The target was a YlmC/YmxH family sporulation protein from Bacillota, possibly just one domain of it.

Target sequence: MKLSDLENKDVVNMMNGKNIGHIVDIKINPSTGGISSVILSPCKPQRGLFSKTEFMELSWSNIKKIGDDVILIHLS

Starting antibody Fv, numbered sequentially along each chain: VH: QVHLQQSGAELLRPGTSVKMSCKASGYDLTGLTIGWTKQRPGHGLEWIGDIELEYGKINYNEKFKGKATLTADKSSSTAYMQFSSLTSEDSAIYYCARSDKGYDIDFAYKYWGQGTSVTVSS VL: DIILTQDELSNPVTSGESVSISCRSSKSLLDSEGLTYLNWFLQRPGQSPQLLIYLALIRKSGVSDRFSGSGSGTDFTLEISRVKAEDVGVYYCQQNLEIPYTFGGGTKLEIK

The predicted pose of the binder on its target:
Amino acid sequence: MKLSDLENKDVVNMMNGKNIGHIVDIKINPSTGGISSVILSPCKPQRGLFSKTEFMELSWSNIKKIGDDVILIHLS
Amino acid sequence: QVHLQQSGAELLRPGTSVKMSCKASGYDLTGLTIGWTKQRPGHGLEWIGDIELEYGKINYNEKFKGKATLTADKSSSTAYMQFSSLTSEDSAIYYCARSDKGYDIDFAYKYWGQGTSVTVSS
Amino acid sequence: DIILTQDELSNPVTSGESVSISCRSSKSLLDSEGLTYLNWFLQRPGQSPQLLIYLALIRKSGVSDRFSGSGSGTDFTLEISRVKAEDVGVYYCQQNLEIPYTFGGGTKLEIK
């Protein structure tokens, strides 16, 4: 699976079904070489209260399932 | 972009058998699972079973075991369903549908074929 | 087998208004990870079923945001806002928690 494959998927909160955007970047822990977090951009400008300059960072551990067209996350 | 093409309508006599096909085309068919559904007027939708094309794993609705036989040809991305000992109760539209189990999620049937009409007449 | 029960709509729906379609399951469709294996399909006259909502809550890509799913456990609702002529057809719920997968009896939506 390539990073570009992840960028094409909707990120959806599994607890309420809400689309919260798309992955636009990742953070790597250089000590381990593993992914520590993902950077999300909102799916639509008018959808949230935020401008396009506000990105959301989500820990890699919040990603629970990866599907063909969707990434399911758990937000508490 | 994903397409399921089913074989054409069949008119058959009781006691014979029929084999219908469902050919999948489109992007990346790895992990493809084809499910089959029967629809008769007034009886809604009944799930018959499914077949995973990569490894050939088959699940049957017990109601259709011995009646339906699911097979697949991985190289052509084609699933087949054969019905034996046909009766008038087998007259229905049969749909194939695709679910993608190649990721961590067991998805619902996202793509459906156009249906194969089977008519069994004495 | 898991039995899914759908109620009939008593009257045709006025175009532009909202409608709720119910589905009740004989067994909880919730798994240990918090996912609910209830799907909604629309079958328009003369057409194959098409997926609208999966995992009870998630709208399939390309489906109008006028459709939304709700519910957990055993009681589920499909909401259709601003109903249009293209929404006419039969709505089925379906469970894929356990074999045999089963469908509800369908709910017919008519306008006028």

Every structure and effect described here was computed, with designs judged at their predicted interfaces, and none was measured.

The first trial put valine in place of heavy Ile105, glycine in place of heavy Phe107, glutamine in place of heavy Ala108 and aspartate in place of light Glu33. Ile105 and Phe107, in CDR-H3, had covered parts of the target's Lys65–Leu72 stretch, while Glu33 paired with target Lys65. Predicted binding was weaker, with no reliable pose. Losing hydrophobic surface may have been the cost.

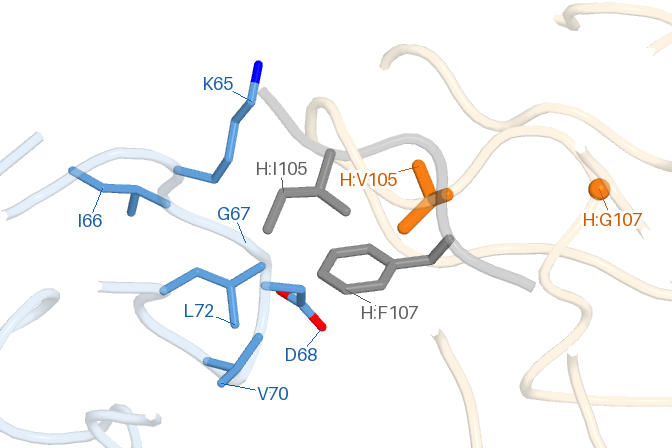
Heavy Val105 and Gly107, overlaid on the parent's pose near target Lys65, Gly67 and Val70, with old side chains gray, new ones orange and the target blue. Dashes in these pictures mark polar contacts in a single prediction; the text follows the consensus of the predictions, so the two can differ.

Next came arginine in place of both heavy Asp104 and light Ser61, neither of which had a steady contact. The design ranked better and became the parent. Arg104 made no lasting contact, but Arg61, in CDR-L2, formed salt bridges with target Asp10 and Asp69 and hydrogen-bonded to the target's Asn8 backbone. A long, positive side chain plausibly suited this acidic patch.

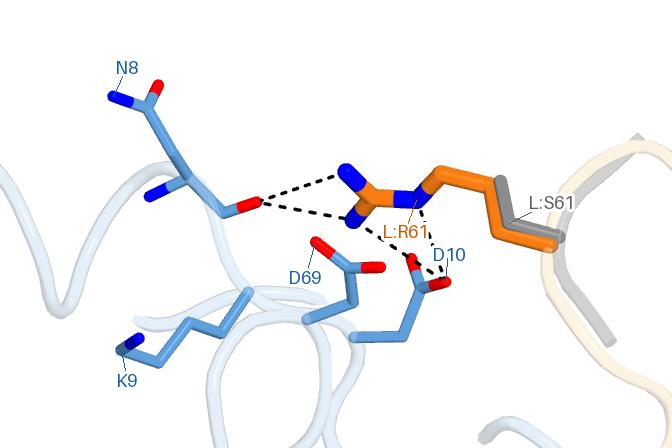
Arginine in place of light Ser61, with target Asn8, Asp10 and Asp69.

The third trial placed threonine at heavy Arg98, glutamine at heavy Asp100, and arginine at heavy Tyr111 and light Ile58. Arg98 and Asp100 had contacted target Asp68, Tyr111 grazed target Asp69, and Ile58 lay against target Val12. The calculation strongly disfavored the set and found no dependable pose. Forcing a charge against valine was one possible cause.

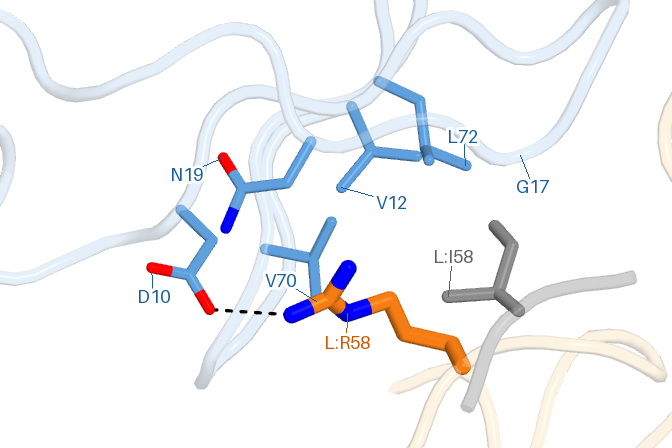
Arginine in place of light Ile58, near target Val12, Val70 and Leu72.

Another trial returned light Arg61 to serine, with aspartate in place of heavy Ile105 and threonine in place of light Ile99. Arg61 had held the acidic patch, Ile105 leaned on target Lys65, and Ile99 had no steady partner. These swaps were expected to hurt. Asp105 gained a salt bridge to Lys65, but Ser61 only brushed target Asp10, probably too short and uncharged to stand in for arginine.

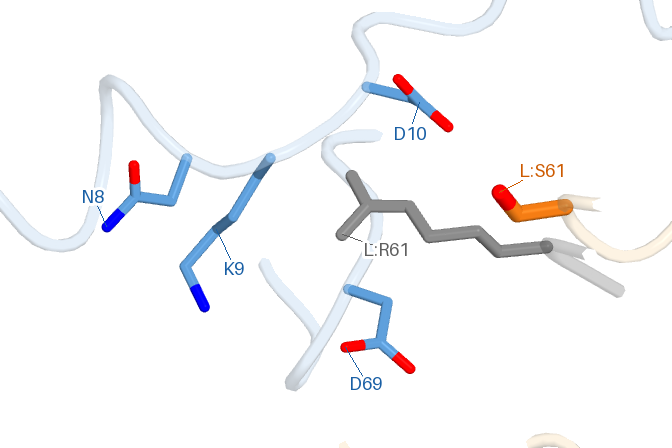
Serine in place of light Arg61, with target Asn8, Asp10 and Asp69.

The light chain then received tryptophan in place of Glu33, the partner of target Lys65, and histidine in place of Leu57, which rested on target Asn16. Predicted binding was much weaker, and the pose became uncertain. Tryptophan could not form the salt bridge and histidine was more polar than leucine, so either might have been responsible.

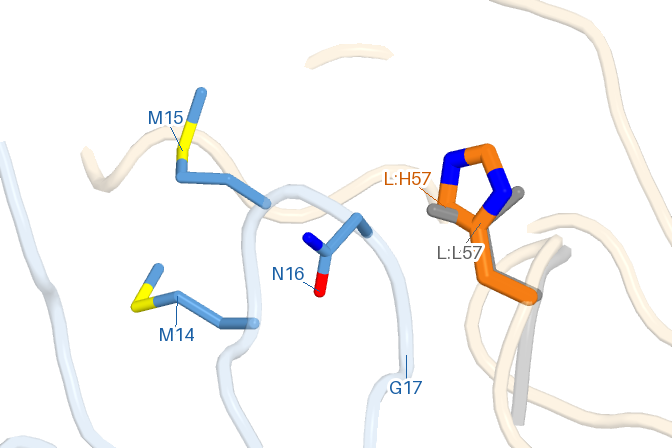
Histidine in place of light Leu57, beside target Met15 and Asn16.

The sixth trial revisited those light positions, with glutamine in place of Glu33 and phenylalanine in place of Leu57. It added lysine at heavy Asp100, which had sat against the like-charged target Asp68, and asparagine at heavy Tyr111, at the fringe of target Asp69. The combination was predicted to be harmless but no real gain, so the parent stayed. Lys100 paired with Asp68, Gln33 hydrogen-bonded to target Lys65, and Phe57 covered target Met15 as well as Asn16. However, the pose shifted, costing heavy Arg98 its salt bridge and heavy Tyr103 its backbone hydrogen bond. Gains and losses may have cancelled.

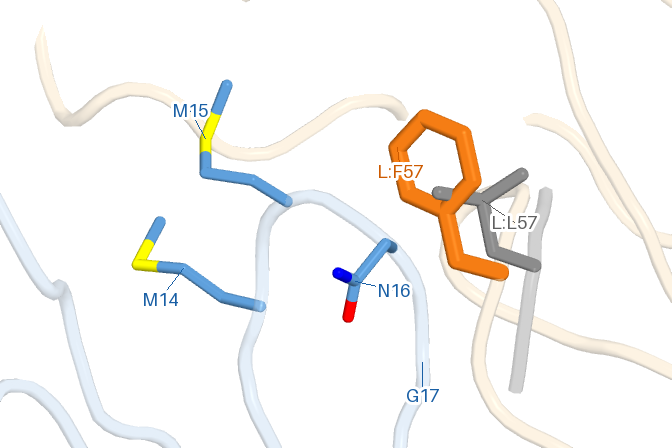
Phenylalanine in place of light Leu57, beside target Met15 and Asn16.

Methionine in place of heavy Tyr103, whose backbone had bonded to target Ile66, was tried with asparagine at light Leu57 and tyrosine at light Ile58 and Arg61. Those CDR-L2 residues had touched target Asn16, Val12 and the acidic patch, respectively. The variant ranked far worse and had no trustworthy pose. Changing so much of the loop's contact surface was a likely reason.

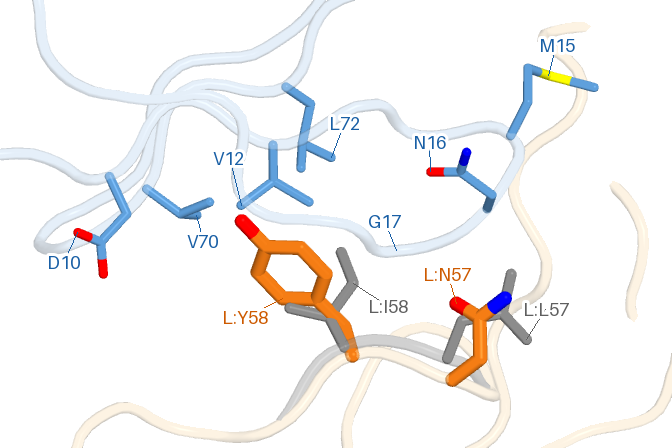
Light Tyr58 and Asn57, overlaid on the parent's pose near target Val12 and Asn16.

A related trial left light Leu57 alone, putting serine in place of heavy Tyr103, valine in place of light Ile58 and tyrosine in place of light Arg61. These again covered the contacts with target Ile66, Val12 and the acidic patch. The set was predicted to be very harmful, with no settled pose. Tyrosine's inability to supply arginine's charge may have contributed.

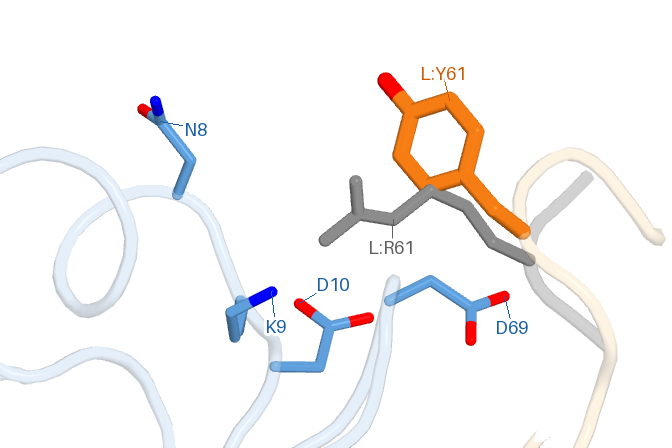
Tyrosine in place of light Arg61, near target Asp10 and Asp69.

The ninth trial combined glycine in place of heavy Phe107, aspartate in place of light Glu33 and serine in place of light Arg61. The phenyl ring had nestled against target Gly67, Val70 and Leu72, while the other two made salt bridges. Predicted binding fell sharply, and no convincing pose emerged. Giving up a hydrophobic anchor and a charged one together was probably too much.

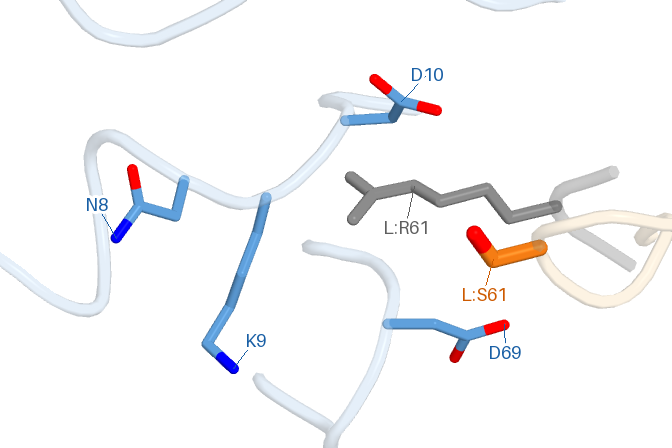
Serine in place of light Arg61, near target Asp10 and Asp69.

Then the heavy chain took serine in place of Asp100, arginine in place of Ile105 and glutamate in place of Lys110, alongside proline at light Leu57. The old residues had touched target Asp68, Lys65, Asp69 and Asn16, in that order. This ranked worse. Pro57 still met Asn16, but Arg105 faced the positive Lys65, and Glu110 traded a salt bridge for a position near both aspartates. Repulsion was the likely explanation.

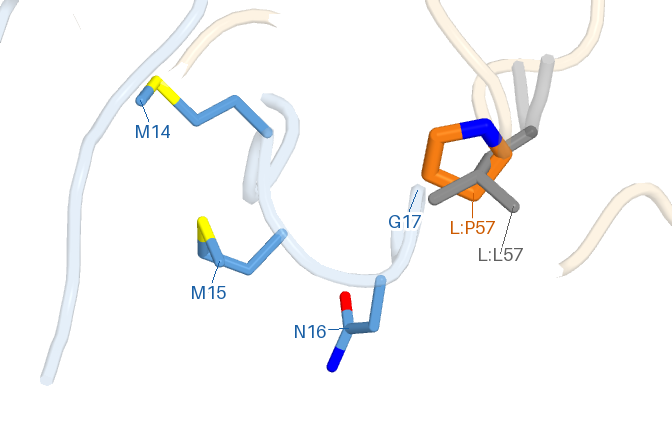
Proline in place of light Leu57, beside target Asn16 and Gly17.

The eleventh trial used arginine in place of heavy Asp100, aspartate in place of heavy Ile105 and phenylalanine in place of light Leu57, which had contacted target Asp68, Lys65 and Asn16, respectively. The calculation favored it, making it the parent. Arg100 found no steady partner, but Asp105 formed a backbone hydrogen bond with Asp68, heavy Arg104 settled against that same residue, and Phe57 extended onto target Met15. Heavy Arg98 and Tyr103 lost their polar bonds to the target. Asp105 and Phe57 had each appeared before without an overall gain, so the benefit may have depended on the combination.

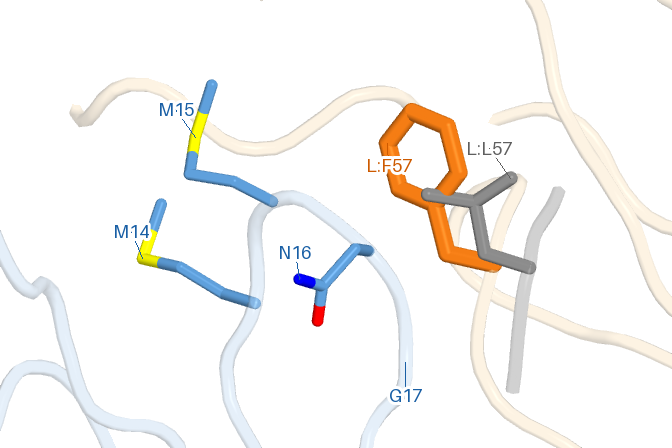
Phenylalanine in place of light Leu57, with target Met15 and Asn16.

Leucine in place of light Gly34, which had skimmed target Met14, came with glycine in place of light Phe57, which covered target Met15 and Asn16. Predicted binding was weaker. Leu34 made only glancing contacts and Gly57 merely grazed target Gly17, suggesting that the ring's packing had been useful.

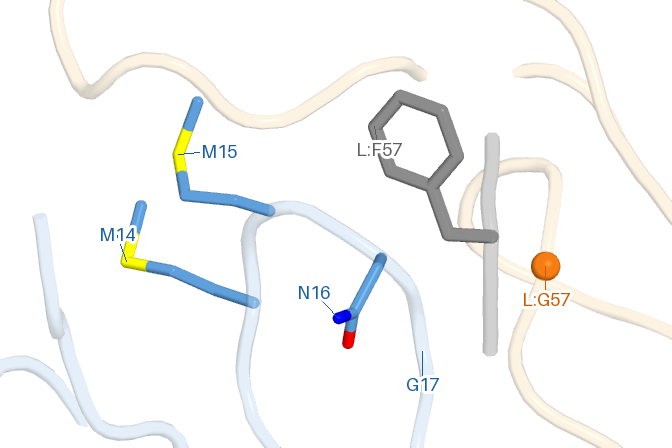
Glycine in place of light Phe57, beside target Met15, Asn16 and Gly17.

In CDR-H3, the next trial put phenylalanine in place of heavy Gly102, lightly touching target Ile66, and serine in place of heavy Tyr103, by then resting on target Met1. The pair was disfavored by the calculation. Neither new residue held a contact. Although heavy Arg98 and Arg100 reached target Asp68, heavy Arg104 and Asp105 let go of it, perhaps because the loop needed glycine's flexibility or tyrosine's support.

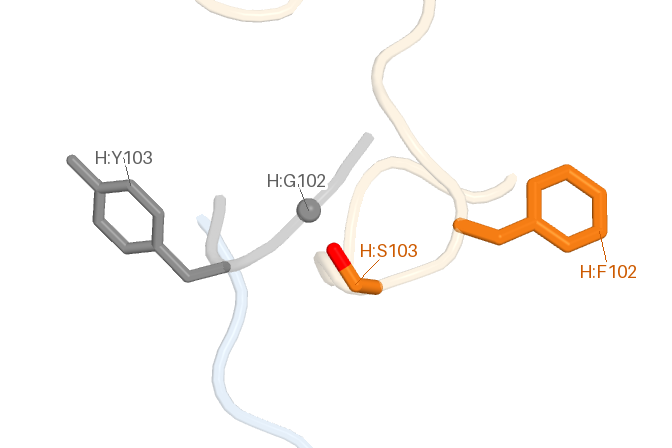
Heavy Ser103 and Phe102, with the old binder overlaid on the new pose and no target residue close enough to draw.

The fourteenth trial changed residues with no steady target contact: tyrosine in place of heavy Thr33, leucine in place of heavy Ser99, glutamate in place of heavy Lys101 and serine in place of light Ile99. The swaps were expected to help and were carried forward. The contacts did not explain why, since none of the new residues engaged the target and heavy Tyr103 lost its hold on target Met1.

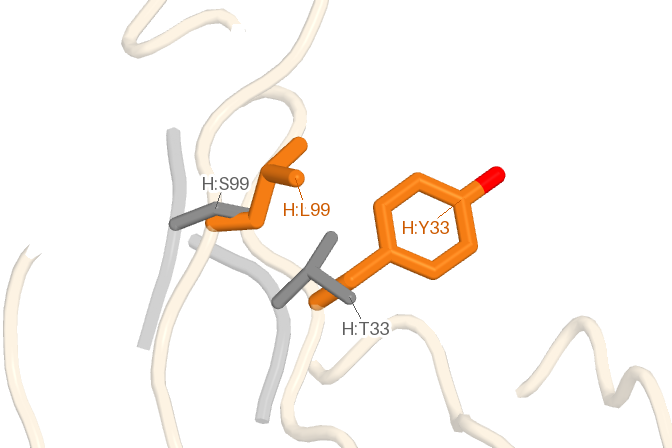
Tyrosine in place of heavy Thr33 and leucine in place of heavy Ser99, with no target residue close enough to draw.

Aspartate in place of heavy Arg104, now salt-bridged to target Asp68, was then combined with aspartate at light Glu33, leucine at light Phe57 and serine at light Arg61. These had engaged target Lys65, Met15 and Asn16, and the acidic patch, respectively. The design ranked far worse. Asp33 kept its salt bridge and Asp104 found target Lys9, but Leu57 lost Met15 and Ser61 scarcely reached target Asp69. Removing both arginines from an acidic surface probably outweighed the new contacts.

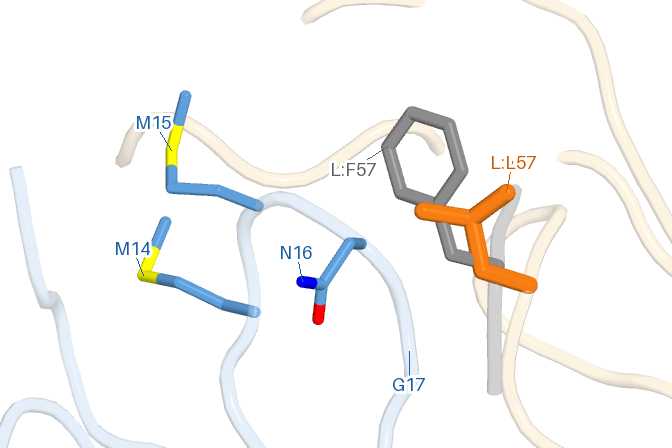
Leucine in place of light Phe57, beside target Met15 and Asn16.

The best design came from the fourteenth trial, with predicted binding far stronger than at the start and a confidently modelled interface. It carried heavy Tyr33, Leu99, Arg100, Glu101, Arg104 and Asp105, plus light Phe57, Arg61 and Ser99.

Its sequence: VH: QVHLQQSGAELLRPGTSVKMSCKASGYDLTGLYIGWTKQRPGHGLEWIGDIELEYGKINYNEKFKGKATLTADKSSSTAYMQFSSLTSEDSAIYYCARLREGYRDDFAYKYWGQGTSVTVSS VL: DIILTQDELSNPVTSGESVSISCRSSKSLLDSEGLTYLNWFLQRPGQSPQLLIYLAFIRKRGVSDRFSGSGSGTDFTLEISRVKAEDVGVYYCQQNLESPYTFGGGTKLEIK

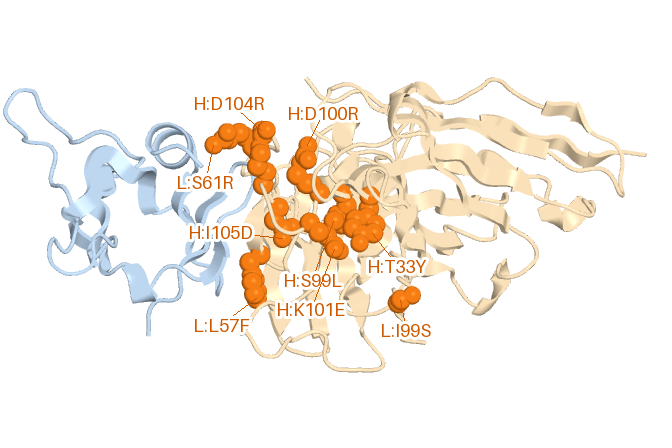
The final complex, with the target pale blue, the binder pale orange and side chains changed from the start as orange spheres.

Against this target, the predictions favored positive side chains facing its Asp10, Asp68 and Asp69, supplied by light Arg61, heavy Arg104 and heavy Lys110. Target Lys65 suited an acidic or hydrogen-bonding partner at light 33. Hydrophobic residues carried the rest: heavy Phe107 over target Gly67, Val70 and Leu72, light Ile58 on target Val12, light Leu35 on target Met14, and light Phe57 across target Met15 and Asn16.

The calculation disfavored designs that replaced light Arg61 or Ile58, cut either phenylalanine down to glycine, or made heavy 110 acidic and heavy 105 basic. Because every swap came with others, these preferences remained inferences about individual positions.